# Editing a minibinder against a bacterial DUF5655 protein

The binder covered a broad surface on its target, a bacterial DUF5655 domain-containing protein. On one side, the target's helices presented tryptophans, leucines and valines. On the other, short strands and loops offered cysteines, exposed backbone groups and several basic side chains.

Target sequence: MVQKWIAELKKKTGRSLEEWIALVKKEGPKGYLTVAVRCVEEQYSGPKAKLRPVFDALLKLGKSLGDDVKACPCKTILPLYRNCVFAQIKPATNTRVDLGFALTPYKGKLPKRLINTGGLAKKDRVTHRIEISSVEQIDDEVKKWLKTAYDPDQ

Starting binder, a helical protein of 91 residues: SSSEKKEEVVKEAIEEFFSSLKVSDEELIELKKNVGEKMRKYLGNSIEEQLDDRIEEVLKTKDPAKKVAIFLSFLATFLGKEKFDKLLSKF

Predicted structure:
């Protein structure tokens, strides 16, 4: 059954659905990059500009977990996900990047470095964070917890 | 109980977006609320910023082609490009 809005789309907008899809395939990457680049530049501007190397290293590490990792930069956060958000990068203060993790499936003991965000009670994906102030603090423990958050989600 | 698939969420979001394409800010705000509610179980609280930032950009641009590119690129990221392209072929 053809939906009414599809049948009327060309008359209402000047393009059929197929024509809109073709245009998005051509122009979509430019639209994505414009918003994404602006969001990251704004997050790491002014007093937070010195945190950019921490952000760059964390993003690179997060994307290295698999080819299926997606990022959607926003004004204050960069969530990372496969099917669901498993991590989030946020320049939380002028001196600190917070790396958030979705660790609800993990049932073992959590070190003190993993700070509970209260996300589980609020039904958020992000449940814990590690505070990172320099690239040197991105160690094997950070890699372990990123992998631990990444693996359960498909 | 069954959960709503990402593909179904994206299909409904496409329909709402194109139904709203030449409409008031109020209809786009309602779309944001509806889409955001359905995506929250996947994206958690980040969906609020993800959608707010994209809808804000859609509202700023006058060019309908750019509005479509921004919003559908967001949906393609949410679902994954391969599955998104496959979904679009089913319309």
């Amino acid at each position: 059954m053809v939906q009414k809005w599809i049948a009327e789309l060309k008359k209402k907008t000047g393009r059929s659905l197929e024509e809109w899809i073709a245009l998005v395939k051509k122009e979509g990457p430019k639209g994505y990059l414009t918003v994404a680049v602006r969001c990251v530049e704004e997050q790491y501007s002014g007093p937070k500009a010195k945190l950019r190397p921490v952000f760059d290293a964390l993003l690179k590490l997060g994307k290295s977990l698999g080819d299926d990792v997606k990022a959607c930069p926003c004004k204050t956060i960069l969530p990372l996900y496969r099917n669901c958000v498993f991590a989030q990068i946020k320049p939380a203060t002028n001196t600190r990047v917070d790396l958030g993790f979705a660790l609800t499936p993990y049932k073992g003991k959590l070190p003190k470095r993993l700070i509970n965000t209260g996300g589980l009670a609020k039904k958020d994906r992000v449940t814990h964070r590690i505070e990172i102030s320099s690239v040197e603090q991105i160690d094997d423990e950070v890699k372990k917890w990123l992998k631990t958050a990444y693996d359960p989600d498909q | 109980s069954s959960s709503e698939k990402k593909e179904e969420v994206v299909k409904e979001a496409i329909e709402e977006f194109f139904s709203s394409l030449k409409v008031s800010d109020e209809e786009l705000i309602e779309l944001k609320k509806n889409v955001g509610e359905k995506m929250r179980k996947y994206l958690g609280n980040s969906i609020e910023e993800q959608l707010d930032d994209r809808i804000e950009e859609v509202l700023k641009t006058k060019d309908p082609a750019k509005k479509v590119a921004i919003f559908l690129s967001f949906l393609a990221t949410f679902l994954g490009k391969e599955k998104f392209d496959k979904l679009l072929s089913k319309f």

All structures and binding outcomes described here came from computation, and none was measured. A script chose the edits. Each mutant was built on and compared with the best design up to that point, called the template.

## S46A

Binder Ser46, in helix 3, rested against target Pro79. The first mutant replaced it with alanine, removing the hydroxyl group.

In the presence of S46A, predicted binding to the target was greatly diminished. Ala46 still met Pro79, and binder Gln50 and Thr77 gained contacts with target Cys72. However, binder Asp53 lost its packing against target Cys74, as did binder Val68 against target Val24. The hydroxyl may have helped seat helix 3, although the contacts showed no direct role for it.

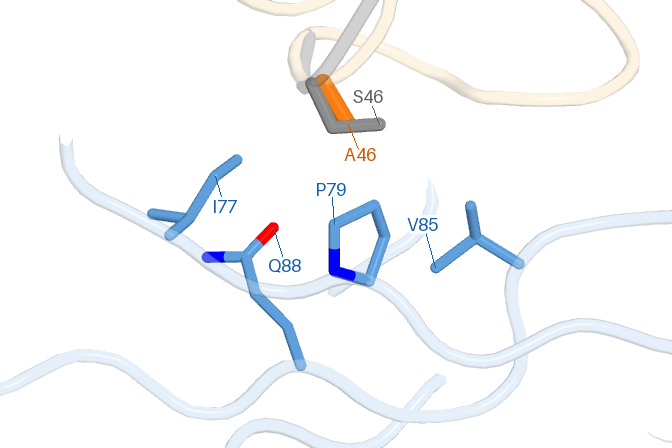
S46A beside target Ile77, Pro79, Val85 and Gln88, with the old side chain gray, the new one orange and target residues blue, as in all the close-ups. Only one of the repeated predictions is pictured each time, with dashes for its possible hydrogen bonds; the text counts only contacts that most of the models share.

## E49K

Binder Glu49, also in helix 3, lay against target Cys74, Thr76 and Ile77. It formed hydrogen bonds with the backbone of Lys75 and Thr76 and with the Thr76 side chain. Lysine reversed its charge.

With E49K on the binder, computed affinity fell far below the template's, and the mutant could not be placed reliably on the target. A carboxylate can accept hydrogen bonds from a loop's backbone amides, whereas lysine's ammonium group cannot. Repulsion from target Lys75 may have added to the loss.

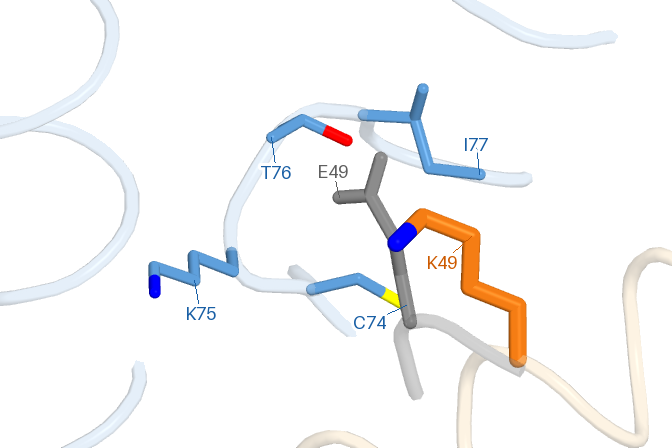
E49K at the target loop of Cys74, Lys75, Thr76 and Ile77.

## L88M

Binder Leu88, in helix 5, made a nonpolar contact with target Ile21. Methionine offered a longer, unbranched side chain.

With L88M, the binder was expected to bind much less tightly, and its position on the target became uncertain. The contact with Ile21 hardly explained so large an effect. Leucine's branched shape may also have supported the binder's own fold.

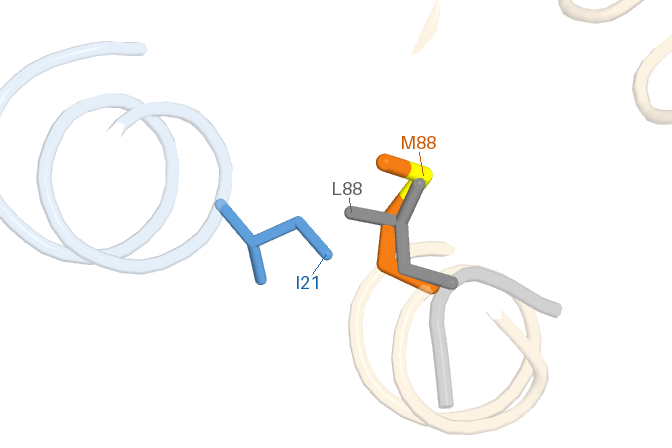
L88M next to target Ile21.

## Y42W

Binder Tyr42, in helix 2, leaned on target Asn83 and Cys84, and its backbone hydrogen-bonded to that of Val85. Tryptophan enlarged the aromatic ring.

Modelled binding appeared sharply diminished in the presence of Y42W, and no dependable arrangement of the complex emerged. Backbone pairing requires the chains to approach closely, so the bulkier indole may have been hard to accommodate.

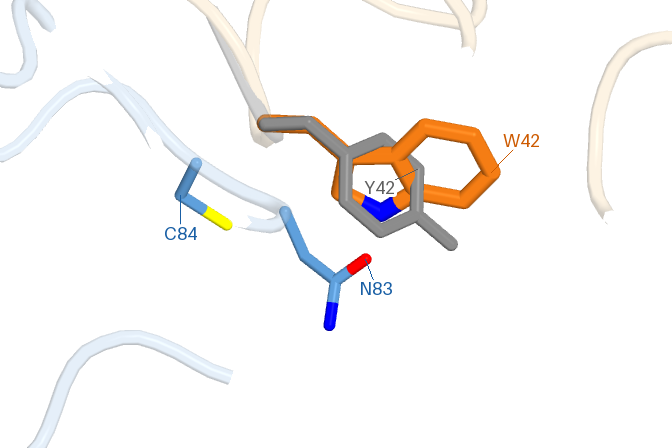
Y42W alongside target Asn83 and Cys84.

## P64K

Binder Pro64, near the beginning of helix 4, sat against target Trp20. This edit exchanged its rigid ring for a flexible, positively charged lysine.

With P64K on the binder, predicted affinity increased relative to the template. Lys64 only grazed target Thr13 and Trp20, so the contacts did not account for the gain. Removing proline's backbone constraint might have let the helix settle more favorably. This mutant became the template.

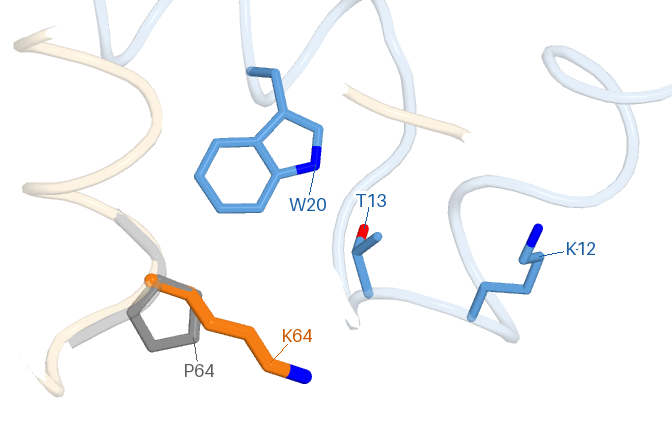
P64K near target Lys12, Thr13 and Trp20.

## E49M

In the new template, binder Glu49 still nestled against target Cys74, Thr76 and Ile77, hydrogen-bonding to the backbone and side chain of Thr76. Methionine had similar reach but no charge.

With E49M, the binder was expected to bind far less tightly. Met49 touched Cys74 and Ile77 but made no hydrogen bonds, and binder Ile14 lost contact with target Trp5. Together with E49K, this suggested that the loop needed a good hydrogen-bond acceptor, which neither a positive nor a nonpolar side chain supplied.

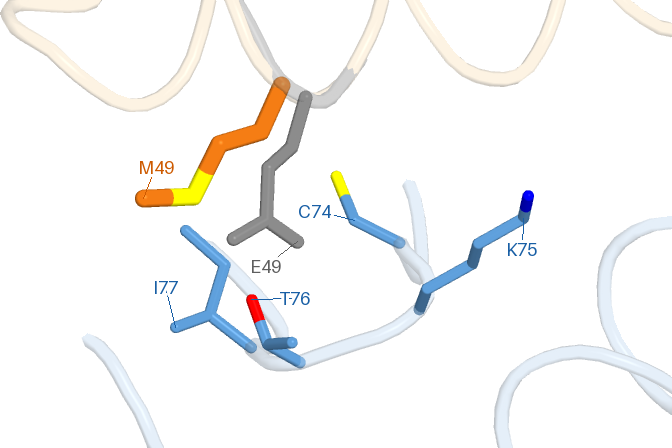
E49M with target Cys74, Lys75, Thr76 and Ile77.

## Q50G

Binder Gln50, in helix 3, fitted among target Cys72, Cys74 and Pro79. Glycine removed the side chain altogether.

In the presence of Q50G, computed binding was severely diminished. Gly50 merely brushed Cys74. Binder Ala65 and Thr77 picked up contacts, but binder Ile14, Glu49 and Asp53 lost their packing against target Trp5, Ile77 and Cys74, respectively. Glycine probably left a gap at the interface, and its flexibility may have loosened the helix.

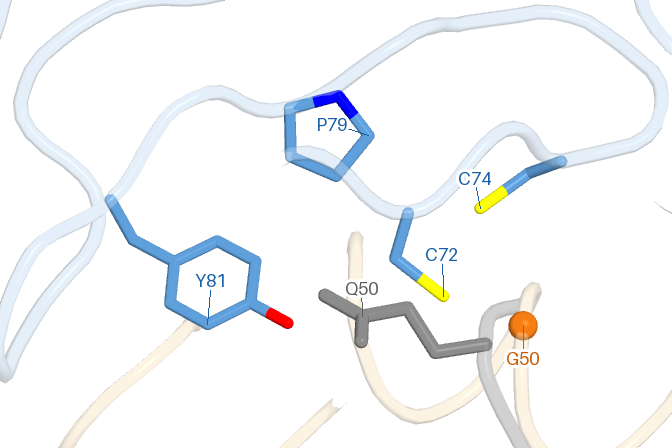
Q50G among target Cys72, Cys74, Pro79 and Tyr81.

## E57F

Binder Glu57, further along helix 3, touched target Val35 and formed a salt bridge with Arg38. Phenylalanine put a neutral aromatic ring in its place.

With E57F on the binder, predicted affinity roughly matched the template's. Phe57 lay against both Val35 and Arg38, while binder Lys60 came near the similarly charged target Lys75. The ring's packing may have compensated for the salt bridge. The edit was not carried forward.

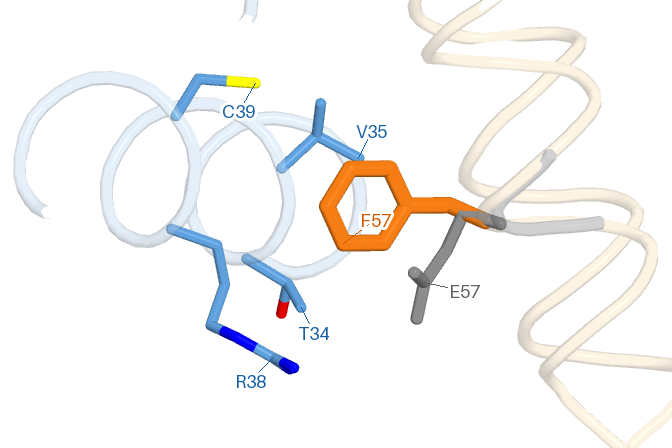
E57F facing target Thr34, Val35, Arg38 and Cys39.

## K64D

Binder Lys64 had only glancing contact with target Thr13 and Trp20. Aspartate shortened the side chain and made it negative.

With K64D, the binder was expected to bind more tightly. Asp64 settled against Trp20. Binder Phe18 gained a backbone hydrogen bond to target Lys12, and binder Glu49 regained its bond to the backbone of target Lys75, though binder Ile14 slipped off target Trp5.

Aspartate often stabilizes the start of a helix, which may have helped here. Because lysine had also improved on proline, negative charge could not explain both gains. The Asp64 mutant became the template.

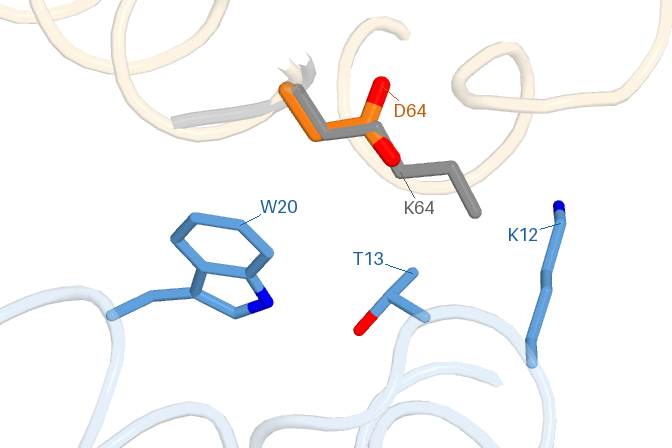
K64D near target Lys12, Thr13 and Trp20.

## E56Y

Binder Glu56, in helix 3, formed a salt bridge with target Lys75. It was replaced by the larger, uncharged tyrosine.

Modelled binding appeared essentially unaffected by E56Y. Tyr56 lost the salt bridge and just reached target Arg38. Binder Lys66 gained contact with target Thr34, while binder Ser2 lost a hydrogen bond to target Asn83. The salt bridge may have contributed little, as is common for charge pairs exposed to water. The template kept Glu56.

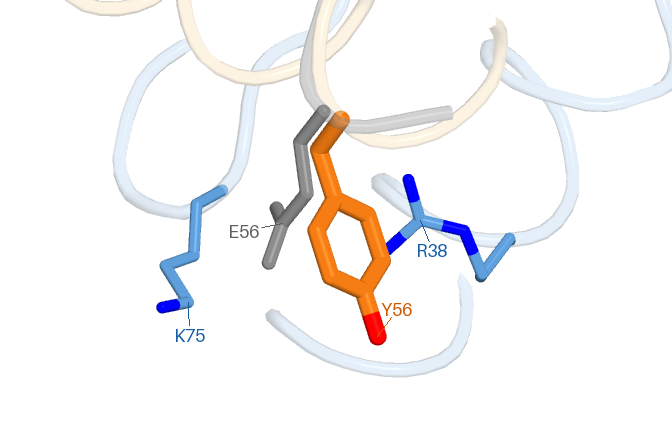
E56Y with target Arg38 and Lys75.

## S19E

Binder Ser19, in helix 1, hydrogen-bonded to target Lys12 through its backbone. Glutamate added length and a negative charge.

With S19E on the binder, computed affinity stayed about level with the template's. Glu19 kept the hydrogen bond and also touched target Trp5, but formed no salt bridge with Lys12. A bond made by the backbone probably depended little on the side chain. Ser19 was retained.

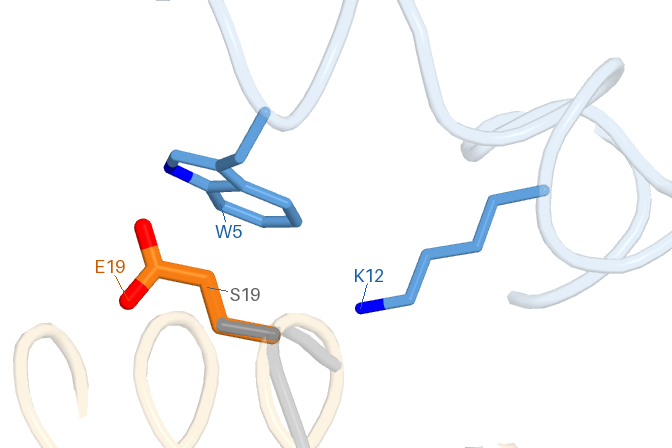
S19E beside target Trp5 and Lys12.

## D64N

Binder Asp64 rested on target Trp20. Asparagine preserved its size and approximate shape while removing the charge.

With D64N, the binder was expected to bind much less tightly. Asn64 still met Trp20, but binder Phe18 lost its hydrogen bond to target Lys12, and binder Ile70 left target Gly31. Since proline, aspartate and asparagine all touched Trp20, that contact could not explain their differences. The carboxylate may have helped position helix 4, though the earlier gain with lysine argued against a simple rule based on the sign of the charge.

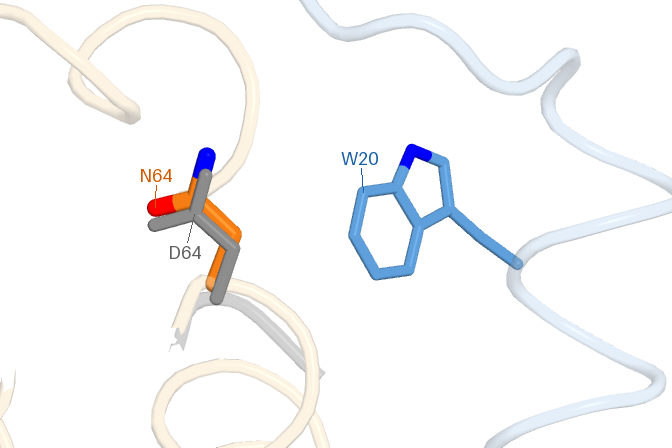
D64N against target Trp20.

## S46A on the Asp64 template

Binder Ser46 still contacted target Pro79, and the alanine edit was repeated in this background.

In the presence of S46A, predicted binding was again greatly diminished. Ala46 stayed against Pro79, and binder Thr77 gained a backbone hydrogen bond to target Tyr81. However, binder Glu49 lost its bond to the backbone of target Lys75, while binder Gln50 and Ile70 parted from target Pro79 and Gly31, respectively. Both alanine mutants disturbed neighbors in helix 3, consistent with an indirect role for the serine hydroxyl.

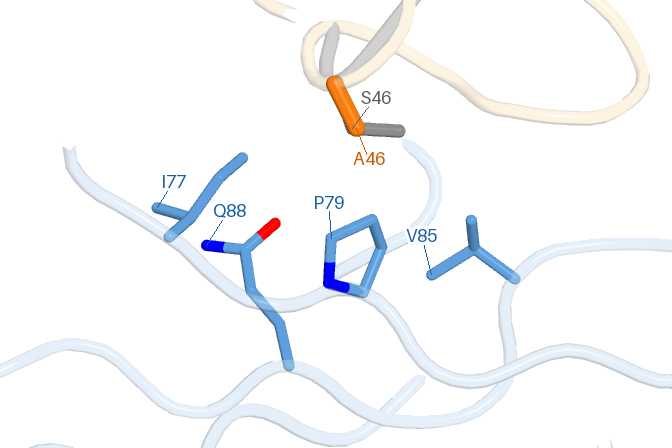
S46A beside target Ile77, Pro79, Val85 and Gln88.

## K41V

Binder Lys41, in helix 2, only skimmed target Cys84 and Arg125. Valine made the side chain short, branched and neutral.

With K41V on the binder, predicted affinity was about the same as the template's. Val41 was similarly marginal to the interface, and binder Glu49 lost its hydrogen bond to the backbone of target Lys75. Position 41 probably lay too near the edge to matter much. The template was unchanged.

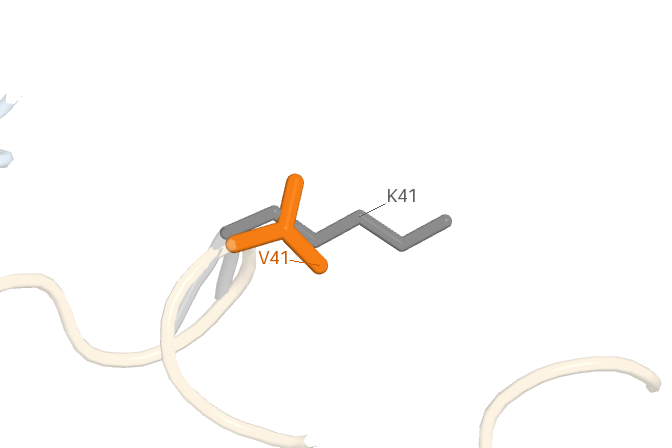
K41V, with no target residue close enough to be drawn.

## G44D

Binder Gly44, in the loop between helices 2 and 3, lightly touched target Asp124 and Arg125. Aspartate introduced a charged side chain there.

With G44D, the binder was expected to bind far less tightly. Asp44 pressed against Arg125 and formed a salt bridge with it, but the binder shifted on the target. Binder Lys6 and Tyr42 lost their packing against target Asn83 and Cys84, respectively, and binder Phe18 lost its hydrogen bond to target Lys12. The turn may have required glycine's small size or backbone freedom, which a new salt bridge could not replace.

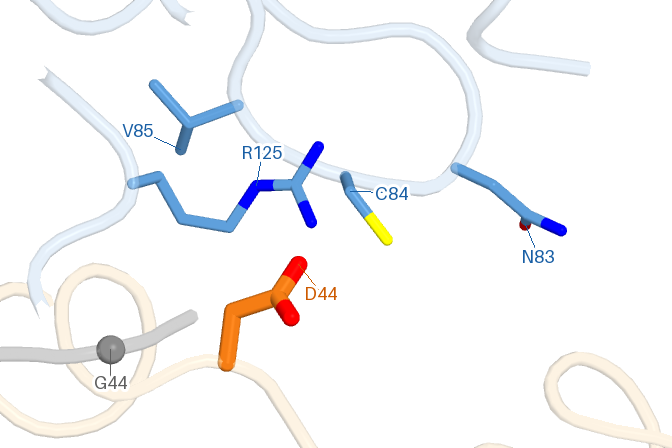
G44D with target Asn83, Cys84, Val85 and Arg125, showing the old binder superimposed on the new pose.

## F18M

Binder Phe18, in helix 1, sat among target Trp5, Leu9, Leu17 and Trp20, with its backbone hydrogen-bonded to Lys12. Methionine was also nonpolar but lacked the ring.

In the presence of F18M, computed binding appeared largely unaffected. Met18 kept Trp5, Leu9 and Trp20 but lost Leu17 and the Lys12 bond. Binder Leu21 gained contact with target Trp20, while binder Glu49 lost its bond to the backbone of target Lys75. A sizeable hydrophobic side chain seemed sufficient for this pocket. Phe18 remained in the template.

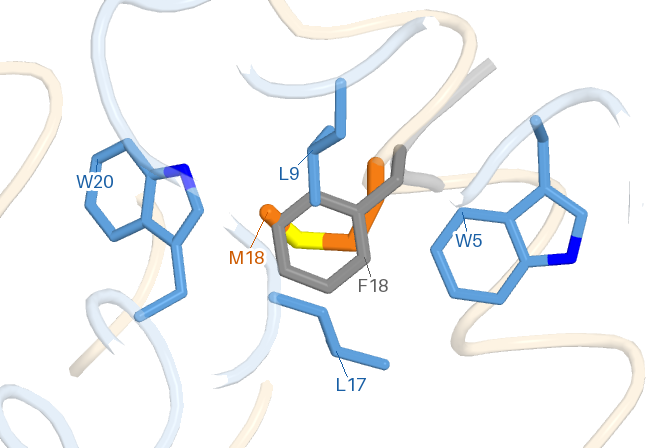
F18M among target Trp5, Leu9, Leu17 and Trp20.

## The resulting design

The best design was the template reached through P64K and then K64D, so it differed from the start only by P64D. Its predicted binding was far better than the starting binder's, and its interface was modelled with confidence.

Final sequence: SSSEKKEEVVKEAIEEFFSSLKVSDEELIELKKNVGEKMRKYLGNSIEEQLDDRIEEVLKTKDDAKKVAIFLSFLATFLGKEKFDKLLSKF

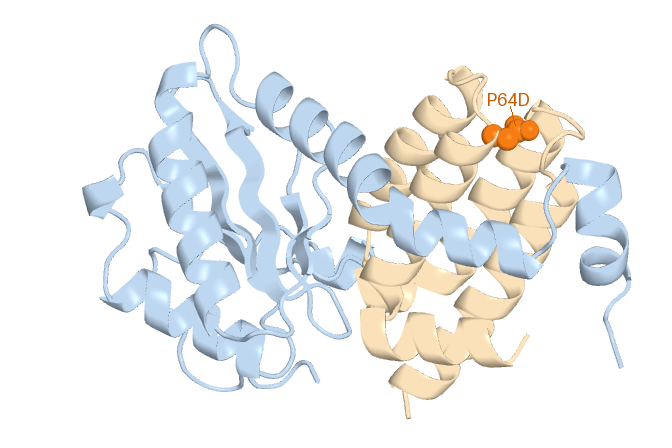
The final complex, with the target pale blue, the binder pale orange and the side chain that differs from the start shown as orange spheres.

## What this target wants from a binder

The predictions favored a closely fitted helix 3 against the target segment from Cys72 to Pro79. There, the binder needed an acceptor such as Glu49 for the loop's hydrogen bonds, the bulk of Gln50 to fill the adjoining space, and the small, polar Ser46. Just before that helix, they favored Gly44 in the turn and tyrosine over tryptophan at position 42.

Across the target's helices, the predictions favored hydrophobic cover, with phenylalanine or methionine at binder position 18 and leucine at 88. Beside target Trp20, aspartate was the best residue tried at binder position 64, and asparagine was no substitute. Binder positions 19, 41, 56 and 57 each tolerated an edit, even where it removed a salt bridge.

The changes to avoid were those that removed the acceptor at 49, trimmed 46 or 50, crowded 42 or 44, or swapped the branched leucine at 88 for methionine. A new charge pair was not predicted to be worth displacing the rest of the interface.